Side-chain swaps in a nanobody against a RelE/ParE family toxin

The target was a type II toxin-antitoxin system RelE/ParE family toxin from Bacteroidota.

Target sequence: MEVRFRNIYLEKLFQGIEIKKKPLYSEETVIGFKKAIIKIAMADNSVQLRKLKSLHFEALKGNRQGQYSIRVNKKYRLIFTFEQTQIVISEVVMIEELSNHYK

Starting nanobody, numbered sequentially rather than by an antibody scheme: QVQLVESGGGLVQAGGSLRLSCTASGYSVSDLALAWYRQAPGKERELVAAIILLNDILYADSVKGRFTISRDNTKNTVSLQMDSLKPEDTAVYYCNAILVEKGSFQLDFFWGQGTQVTVSS

This is the structural model for those sequences.
Amino acid sequence: MEVRFRNIYLEKLFQGIEIKKKPLYSEETVIGFKKAIIKIAMADNSVQLRKLKSLHFEALKGNRQGQYSIRVNKKYRLIFTFEQTQIVISEVVMIEELSNHYK
Amino acid sequence: QVQLVESGGGLVQAGGSLRLSCTASGYSVSDLALAWYRQAPGKERELVAAIILLNDILYADSVKGRFTISRDNTKNTVSLQMDSLKPEDTAVYYCNAILVEKGSFQLDFFWGQGTQVTVSS
């Protein structure tokens, strides 16, 4: 699937462009972020994406209804939406933050 | 720019084994994300196995434990060892590489020509 970024910071982070501000994420999380996006791009559609169980693909609920997530690492998930034939990358969020949204 | 040539397809009996190989040119396989896809007649193409950057390996659930993807940086190849083959594994298998160019937000996909794998009952 084609991938876009809603956030310029995440776009630059994926490209490997130097970011003037203090990094928001560790090198390990940045690597996981890049890997997650490549894995999304390898799926031809959402049905194929669900078949990749190691990604932990989830539809979010509540105030995040209409958003989806996949695993980045033990601490973070990648948040995205489906827009036509594209995946739009929205943010990288701590797992604990997502759990609070369900309560 | 990235050219991929597949080999190793053929006819095999159920329960048998087959090894697919894919040779890359134009880039080192150590700099690429590498995958095998398959497509059976009348079905959607599906991801079978992938090596992501830093040797992160991904398998479709249907092949986990039976198939092994590997990379040889010296020969610039990616291989798929397929064991315990089933008739359901019958498909054209495609080698794929993904190049992430510096300064780009687009992923460049490169495909091999495909190699037929037929598993008889």

Every structure and every effect on binding described here was predicted by a model, and none was measured.

Step 1 was D56L, in CDR2 of the starting nanobody, which served as the first template. The aspartate lay against target K35 and formed a salt bridge with target K39. Computed binding went down sharply, and the model could no longer place the nanobody with confidence. Leucine is close to aspartate in size but has no charge, so the likely cause was the loss of an acidic partner for the lysines.

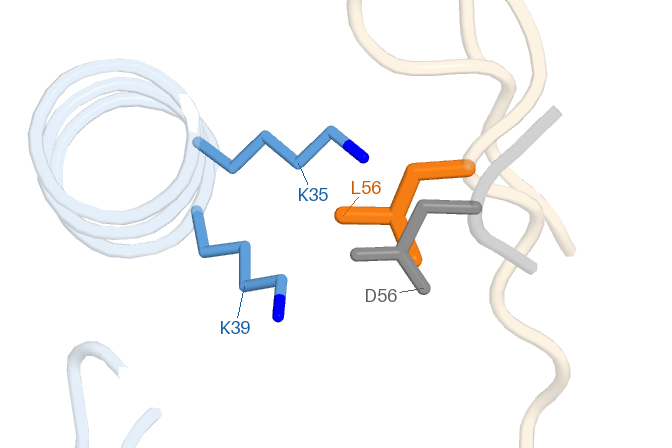
D56L beside target K35 and K39, with the old side chain in gray, the new one in orange and target residues in blue. Throughout, dashed lines are the polar contacts of just the one model drawn; the description keeps to bonds found in a majority of the models.

Step 2, G103Y, put a large aromatic ring on a CDR3 glycine that only grazed target Q15. The swap was predicted to be tolerated, without benefit, and the template stayed. The tyrosine found no stable contact with the target, which suggested that it had room but nothing to hold.

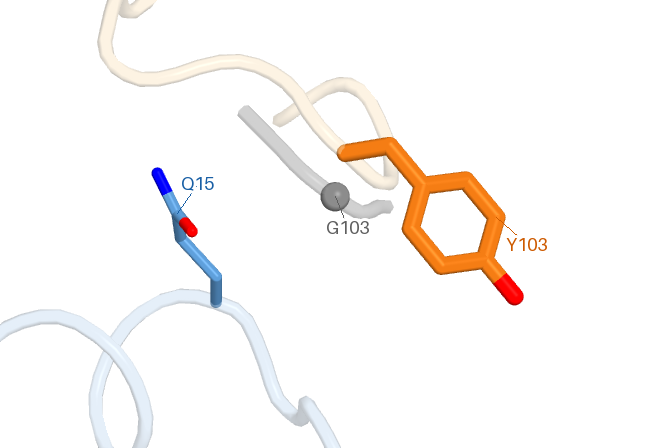
G103Y, shown with target Q15.

Step 3 made the neighbouring swap S104T, at a serine also in faint contact with target Q15. Computed binding hardly moved. Threonine kept the same marginal contact, so its extra methyl group apparently added nothing useful.

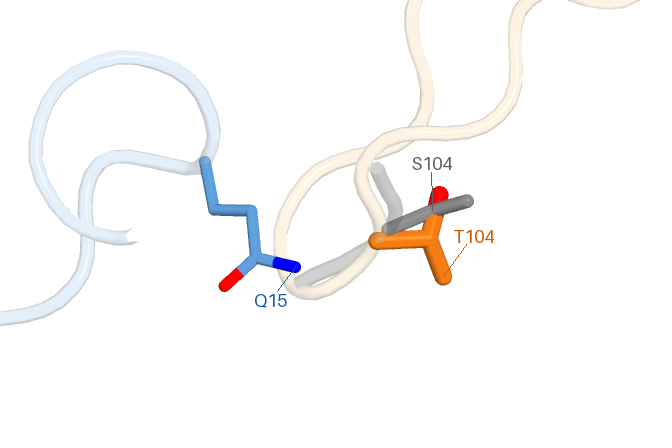
S104T, shown with target Q15.

In step 4, L107G removed a CDR3 side chain that rested on target F14. The modelled interface deteriorated. Glycine made no lasting contact, and the losses spread: binder F105 came away from target E11 and Q15, and binder F109 from target A41. The leucine probably both covered a hydrophobic spot and held the loop in position, which a flexible glycine would do poorly.

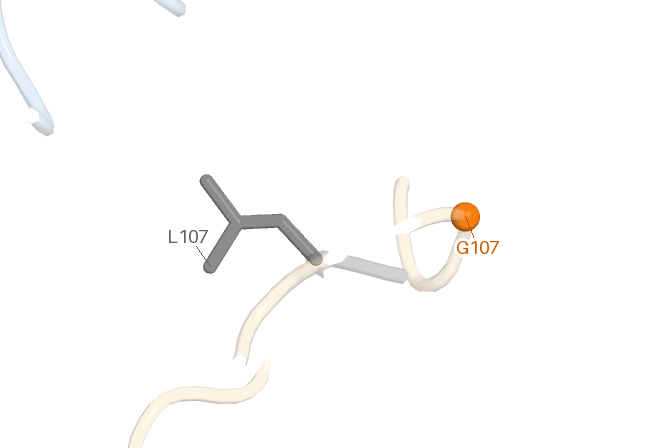
L107G, with the old binder laid onto the new pose and no target residue near enough to be drawn.

Step 5 was F105L, at a CDR3 phenylalanine that touched target F5, E11 and Q15. This swap was predicted to be advantageous, and the variant became the template. Leucine touched the same residues, so the contacts alone did not explain the gain. A smaller, more adaptable hydrophobic group may have fitted the site more easily than a rigid ring.

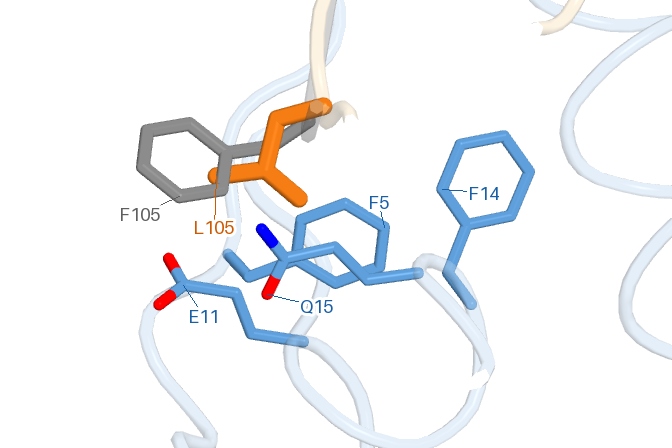
F105L among target F5, E11, F14 and Q15.

Step 6 tried I98F on the new template. This CDR3 isoleucine sat against target M42. By the model, the variant was less likely to bind. The phenylalanine met target I38 instead, and a backbone hydrogen bond that the template made between binder G103 and target Q15 disappeared. The ring was probably too bulky for the space and disturbed the rest of the loop.

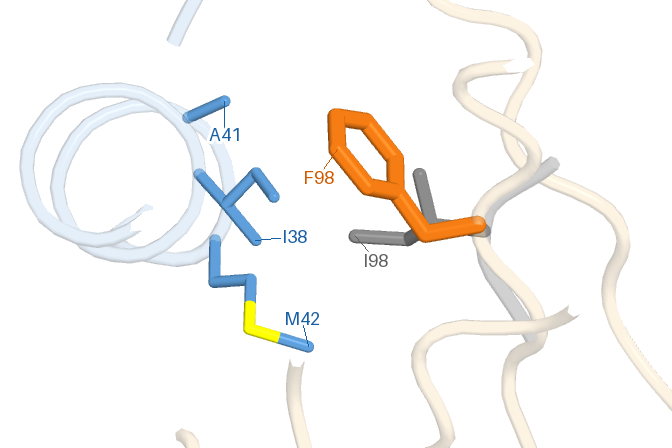
I98F with target I38, A41 and M42.

Step 7, S104N, returned to the serine that now brushed target F14 and Q15. The change was predicted to be harmless but was not kept. Asparagine stayed just as loosely associated with both. Together with the threonine result, this suggested that the choice among small polar residues mattered little here.

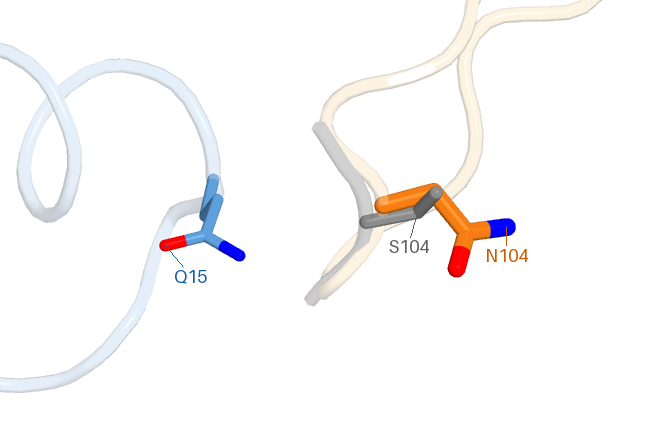
S104N near target Q15.

Step 8 was G103N, at the glycine whose backbone was hydrogen-bonded to the backbone of target Q15. The modelled interface neither improved nor deteriorated. Asparagine preserved the bond, which needs no particular side chain. Elsewhere, binder D56 lost a salt bridge that it made with target K35 in this template, apparently at little net cost.

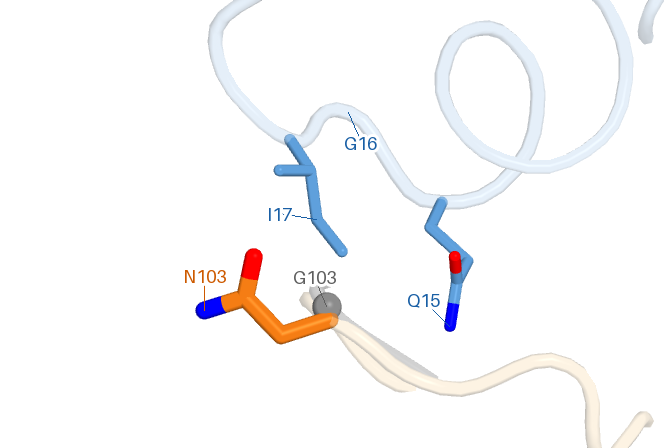
G103N alongside target Q15, G16 and I17.

In step 9, K102S shortened a CDR3 lysine that scarcely reached target Q15. Computed binding stayed about level. Serine made the same slight contact, so neither the length nor the positive charge of the lysine seemed to be needed.

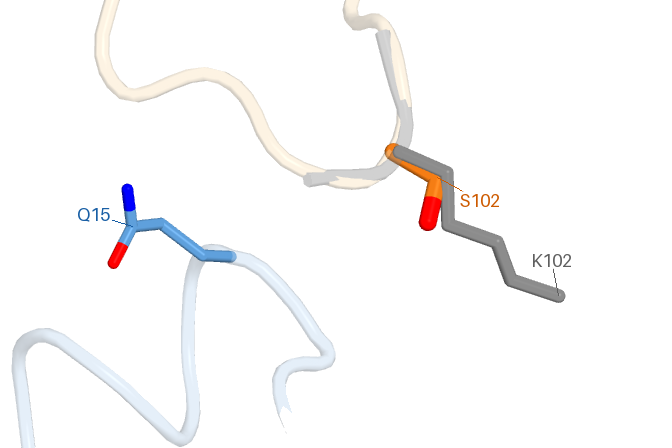
K102S near target Q15.

Step 10 moved to CDR1 with A35Y, where the alanine lay just within reach of target M42. The swap was predicted to be severely damaging. Tyrosine did press against that methionine, and binder V100 gained contact with target F14. However, binder E44 lost its hydrogen bond to target N45, and binder L58 parted from target L52. The large ring probably acted as a wedge, making a local contact while shifting the nanobody off others.

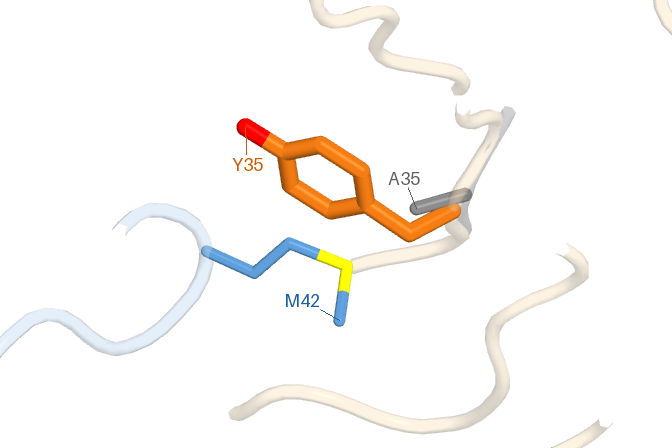
A35Y with target M42.

Step 11, F109M, replaced a CDR3 ring that leaned on target A41. By the model, the variant was about as likely to bind as the template. Methionine only skimmed target A41 and M42, which implied that the firmer aromatic contact had contributed little.

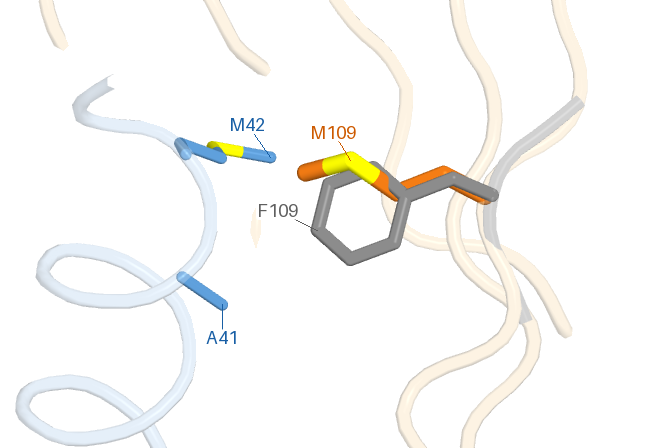
F109M with target A41 and M42.

Step 12 was D56W. In this template the aspartate lay along target K35 and formed salt bridges with both that lysine and target K39. The modelled interface deteriorated greatly, and no reliable binding arrangement emerged. Leucine and tryptophan differ widely in size and shape, so their shared result pointed to the missing negative charge, although no other acidic or polar residue was tried.

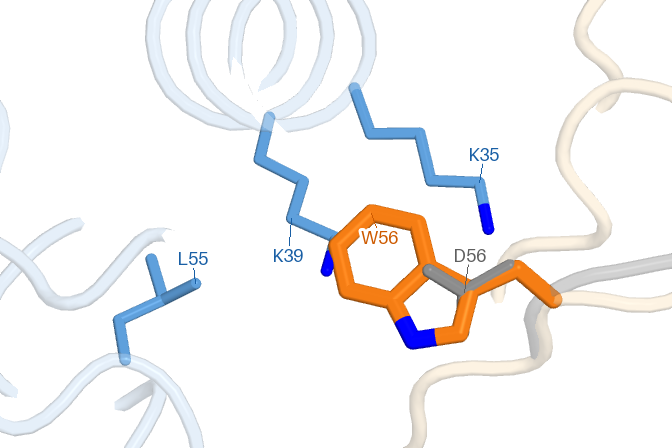
D56W laid onto the earlier design's pose, with target K35, K39 and L55.

Step 13, I52V, trimmed one carbon from a CDR2 isoleucine surrounded by target K35, I38, K39 and M42, all on one face of a helix. Computed binding went up, and the swap joined F105L in the template. Valine retained all of these partners, leaving no obvious explanation in the contacts. Possibly the shorter branched side chain let the helix settle more comfortably against the nanobody.

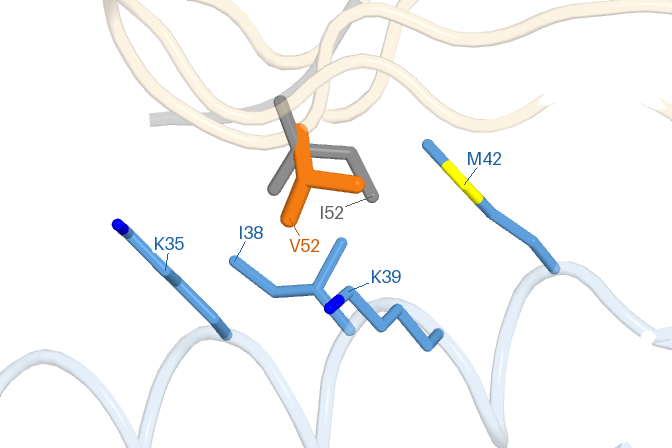
I52V among target K35, I38, K39 and M42.

Step 14 shortened another CDR2 residue with L58V, at a leucine in contact with target L52. This was predicted to be tolerated, and the template did not change. Valine still reached target L52 and also touched target K39. Either aliphatic side chain seemed adequate, and the added contact brought no evident benefit.

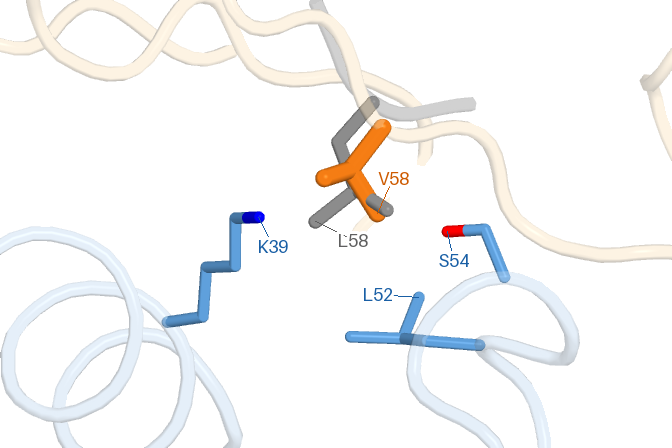
L58V with target K39, L52 and S54.

Step 15 was K102R, at a lysine that now rested against target G16. Computed binding was essentially unchanged. Arginine formed a hydrogen bond to the backbone of that glycine, while the backbone of binder G103 lost one to target Q15. The two changes may have cancelled, or, as the serine variant suggested, this side chain may simply have mattered little.

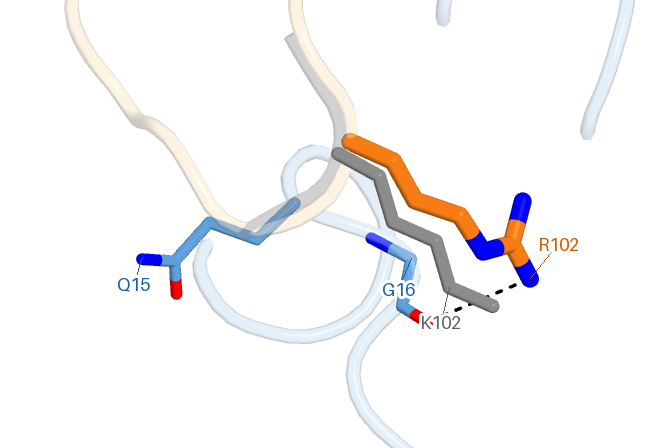
K102R beside target Q15 and G16.

Step 16 repeated G103Y on the current template, where the glycine's backbone was hydrogen-bonded to target Q15. Once again the swap was predicted to be harmless and was not carried forward. Tyrosine kept the bond between the two backbones and this time lay against target G16 and I17. Contacts with this target loop appeared to offer little net reward.

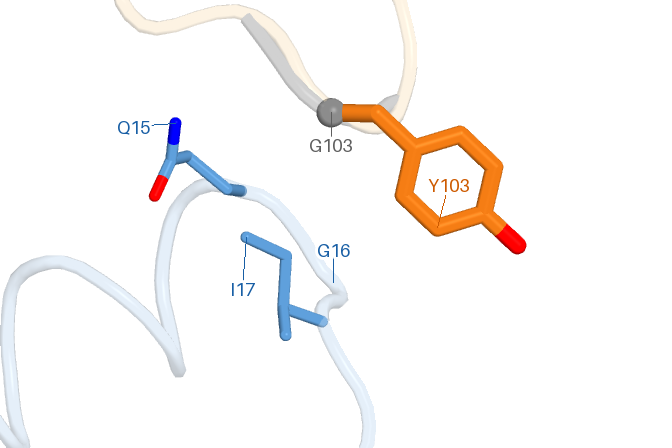
G103Y alongside target Q15, G16 and I17.

In step 17, I98V made the side chain resting on target M42 smaller. The modelled interface held about steady. Valine kept the contact, binder F109 also reached that methionine, and binder G103 lost a hydrogen bond from its backbone to target Q15. The position seemed to accept a slightly smaller branched residue more readily than an aromatic one. The template kept isoleucine.

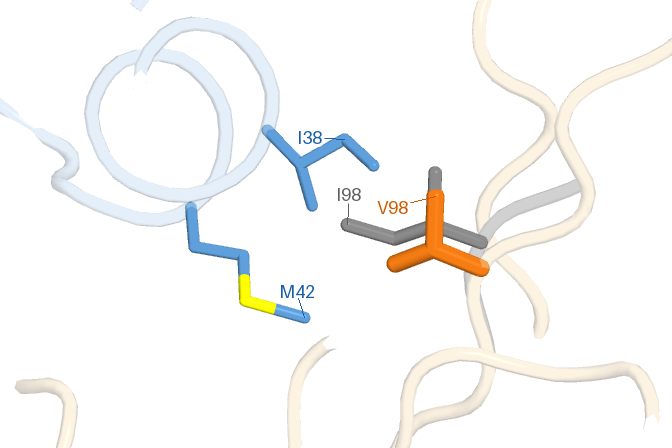
I98V with target I38 and M42.

Step 18 was A33N, at a CDR1 alanine in only glancing contact with target I38 and M42. The swap was predicted to be helpful and entered the template. Asparagine fitted against target I38, and binder L53 gained a contact with target K34. The modestly larger side chain probably filled a gap beside the helix, since it showed no hydrogen bond to the target.

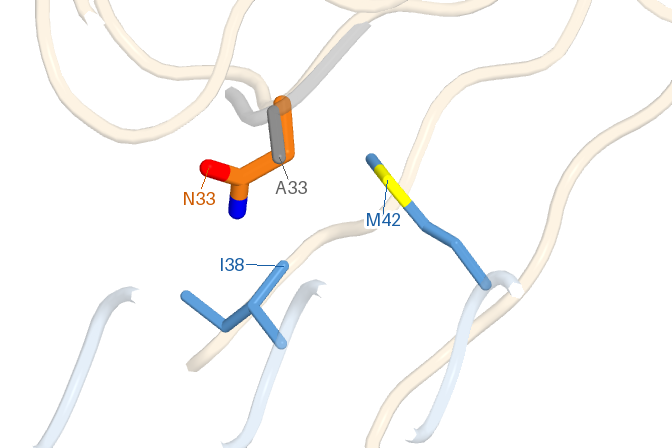
A33N with target I38 and M42.

Step 19 tried I98F again, now with V52 and N33 in the binder and the isoleucine still against target M42. Computed binding fell steeply. Phenylalanine touched both target I38 and M42, and binder D61 gained a hydrogen bond to the backbone of target K53, but binder F109 lost its hold on target A41. As before, crowding by the ring probably displaced part of CDR3, and the new contacts did not compensate.

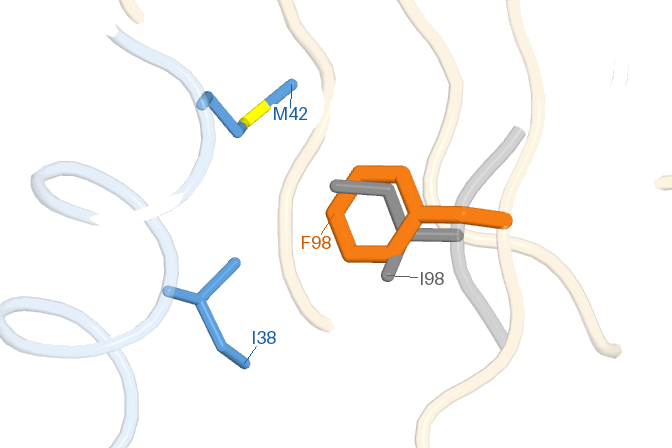
I98F with target I38 and M42.

The best design was the template from step 18, carrying A33N+I52V+F105L. By the model it was far more likely to bind than the starting nanobody, and its interface was predicted with confidence.

Its sequence: QVQLVESGGGLVQAGGSLRLSCTASGYSVSDLNLAWYRQAPGKERELVAAIVLLNDILYADSVKGRFTISRDNTKNTVSLQMDSLKPEDTAVYYCNAILVEKGSLQLDFFWGQGTQVTVSS

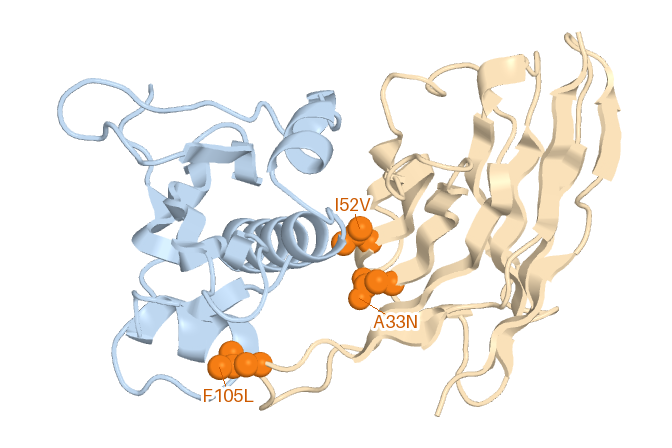
The whole final complex, with the target in pale blue, the binder in pale orange and the side chains changed from the start as orange spheres.

Taken together, the predictions favored a close, uncrowded fit against the target helix bearing K35, I38, K39 and M42. On the binder, that meant aspartate at 56 to pair with the lysines, a compact valine at 52, a modestly sized asparagine at 33, a small alanine at 35, and isoleucine or valine at 98. At a second patch, formed by target F5, E11, F14 and Q15, they favored leucines at binder positions 105 and 107.

The framework also took part in the modelled interface, although it was never varied. Binder Y37 was hydrogen-bonded to the backbone of target M42, binder E44 to target N45, and binder R45 formed a salt bridge with target D44. Binder positions 58, 102, 103, 104 and 109 accepted every swap tried, with no clear gain.

The changes to avoid, according to the model, were hydrophobic replacements for binder D56, removal of the side chain at 107, and aromatic rings at 35 or 98. Near target M42 the predictions favored small adjustments in size over added bulk, even when the bulk made new contacts.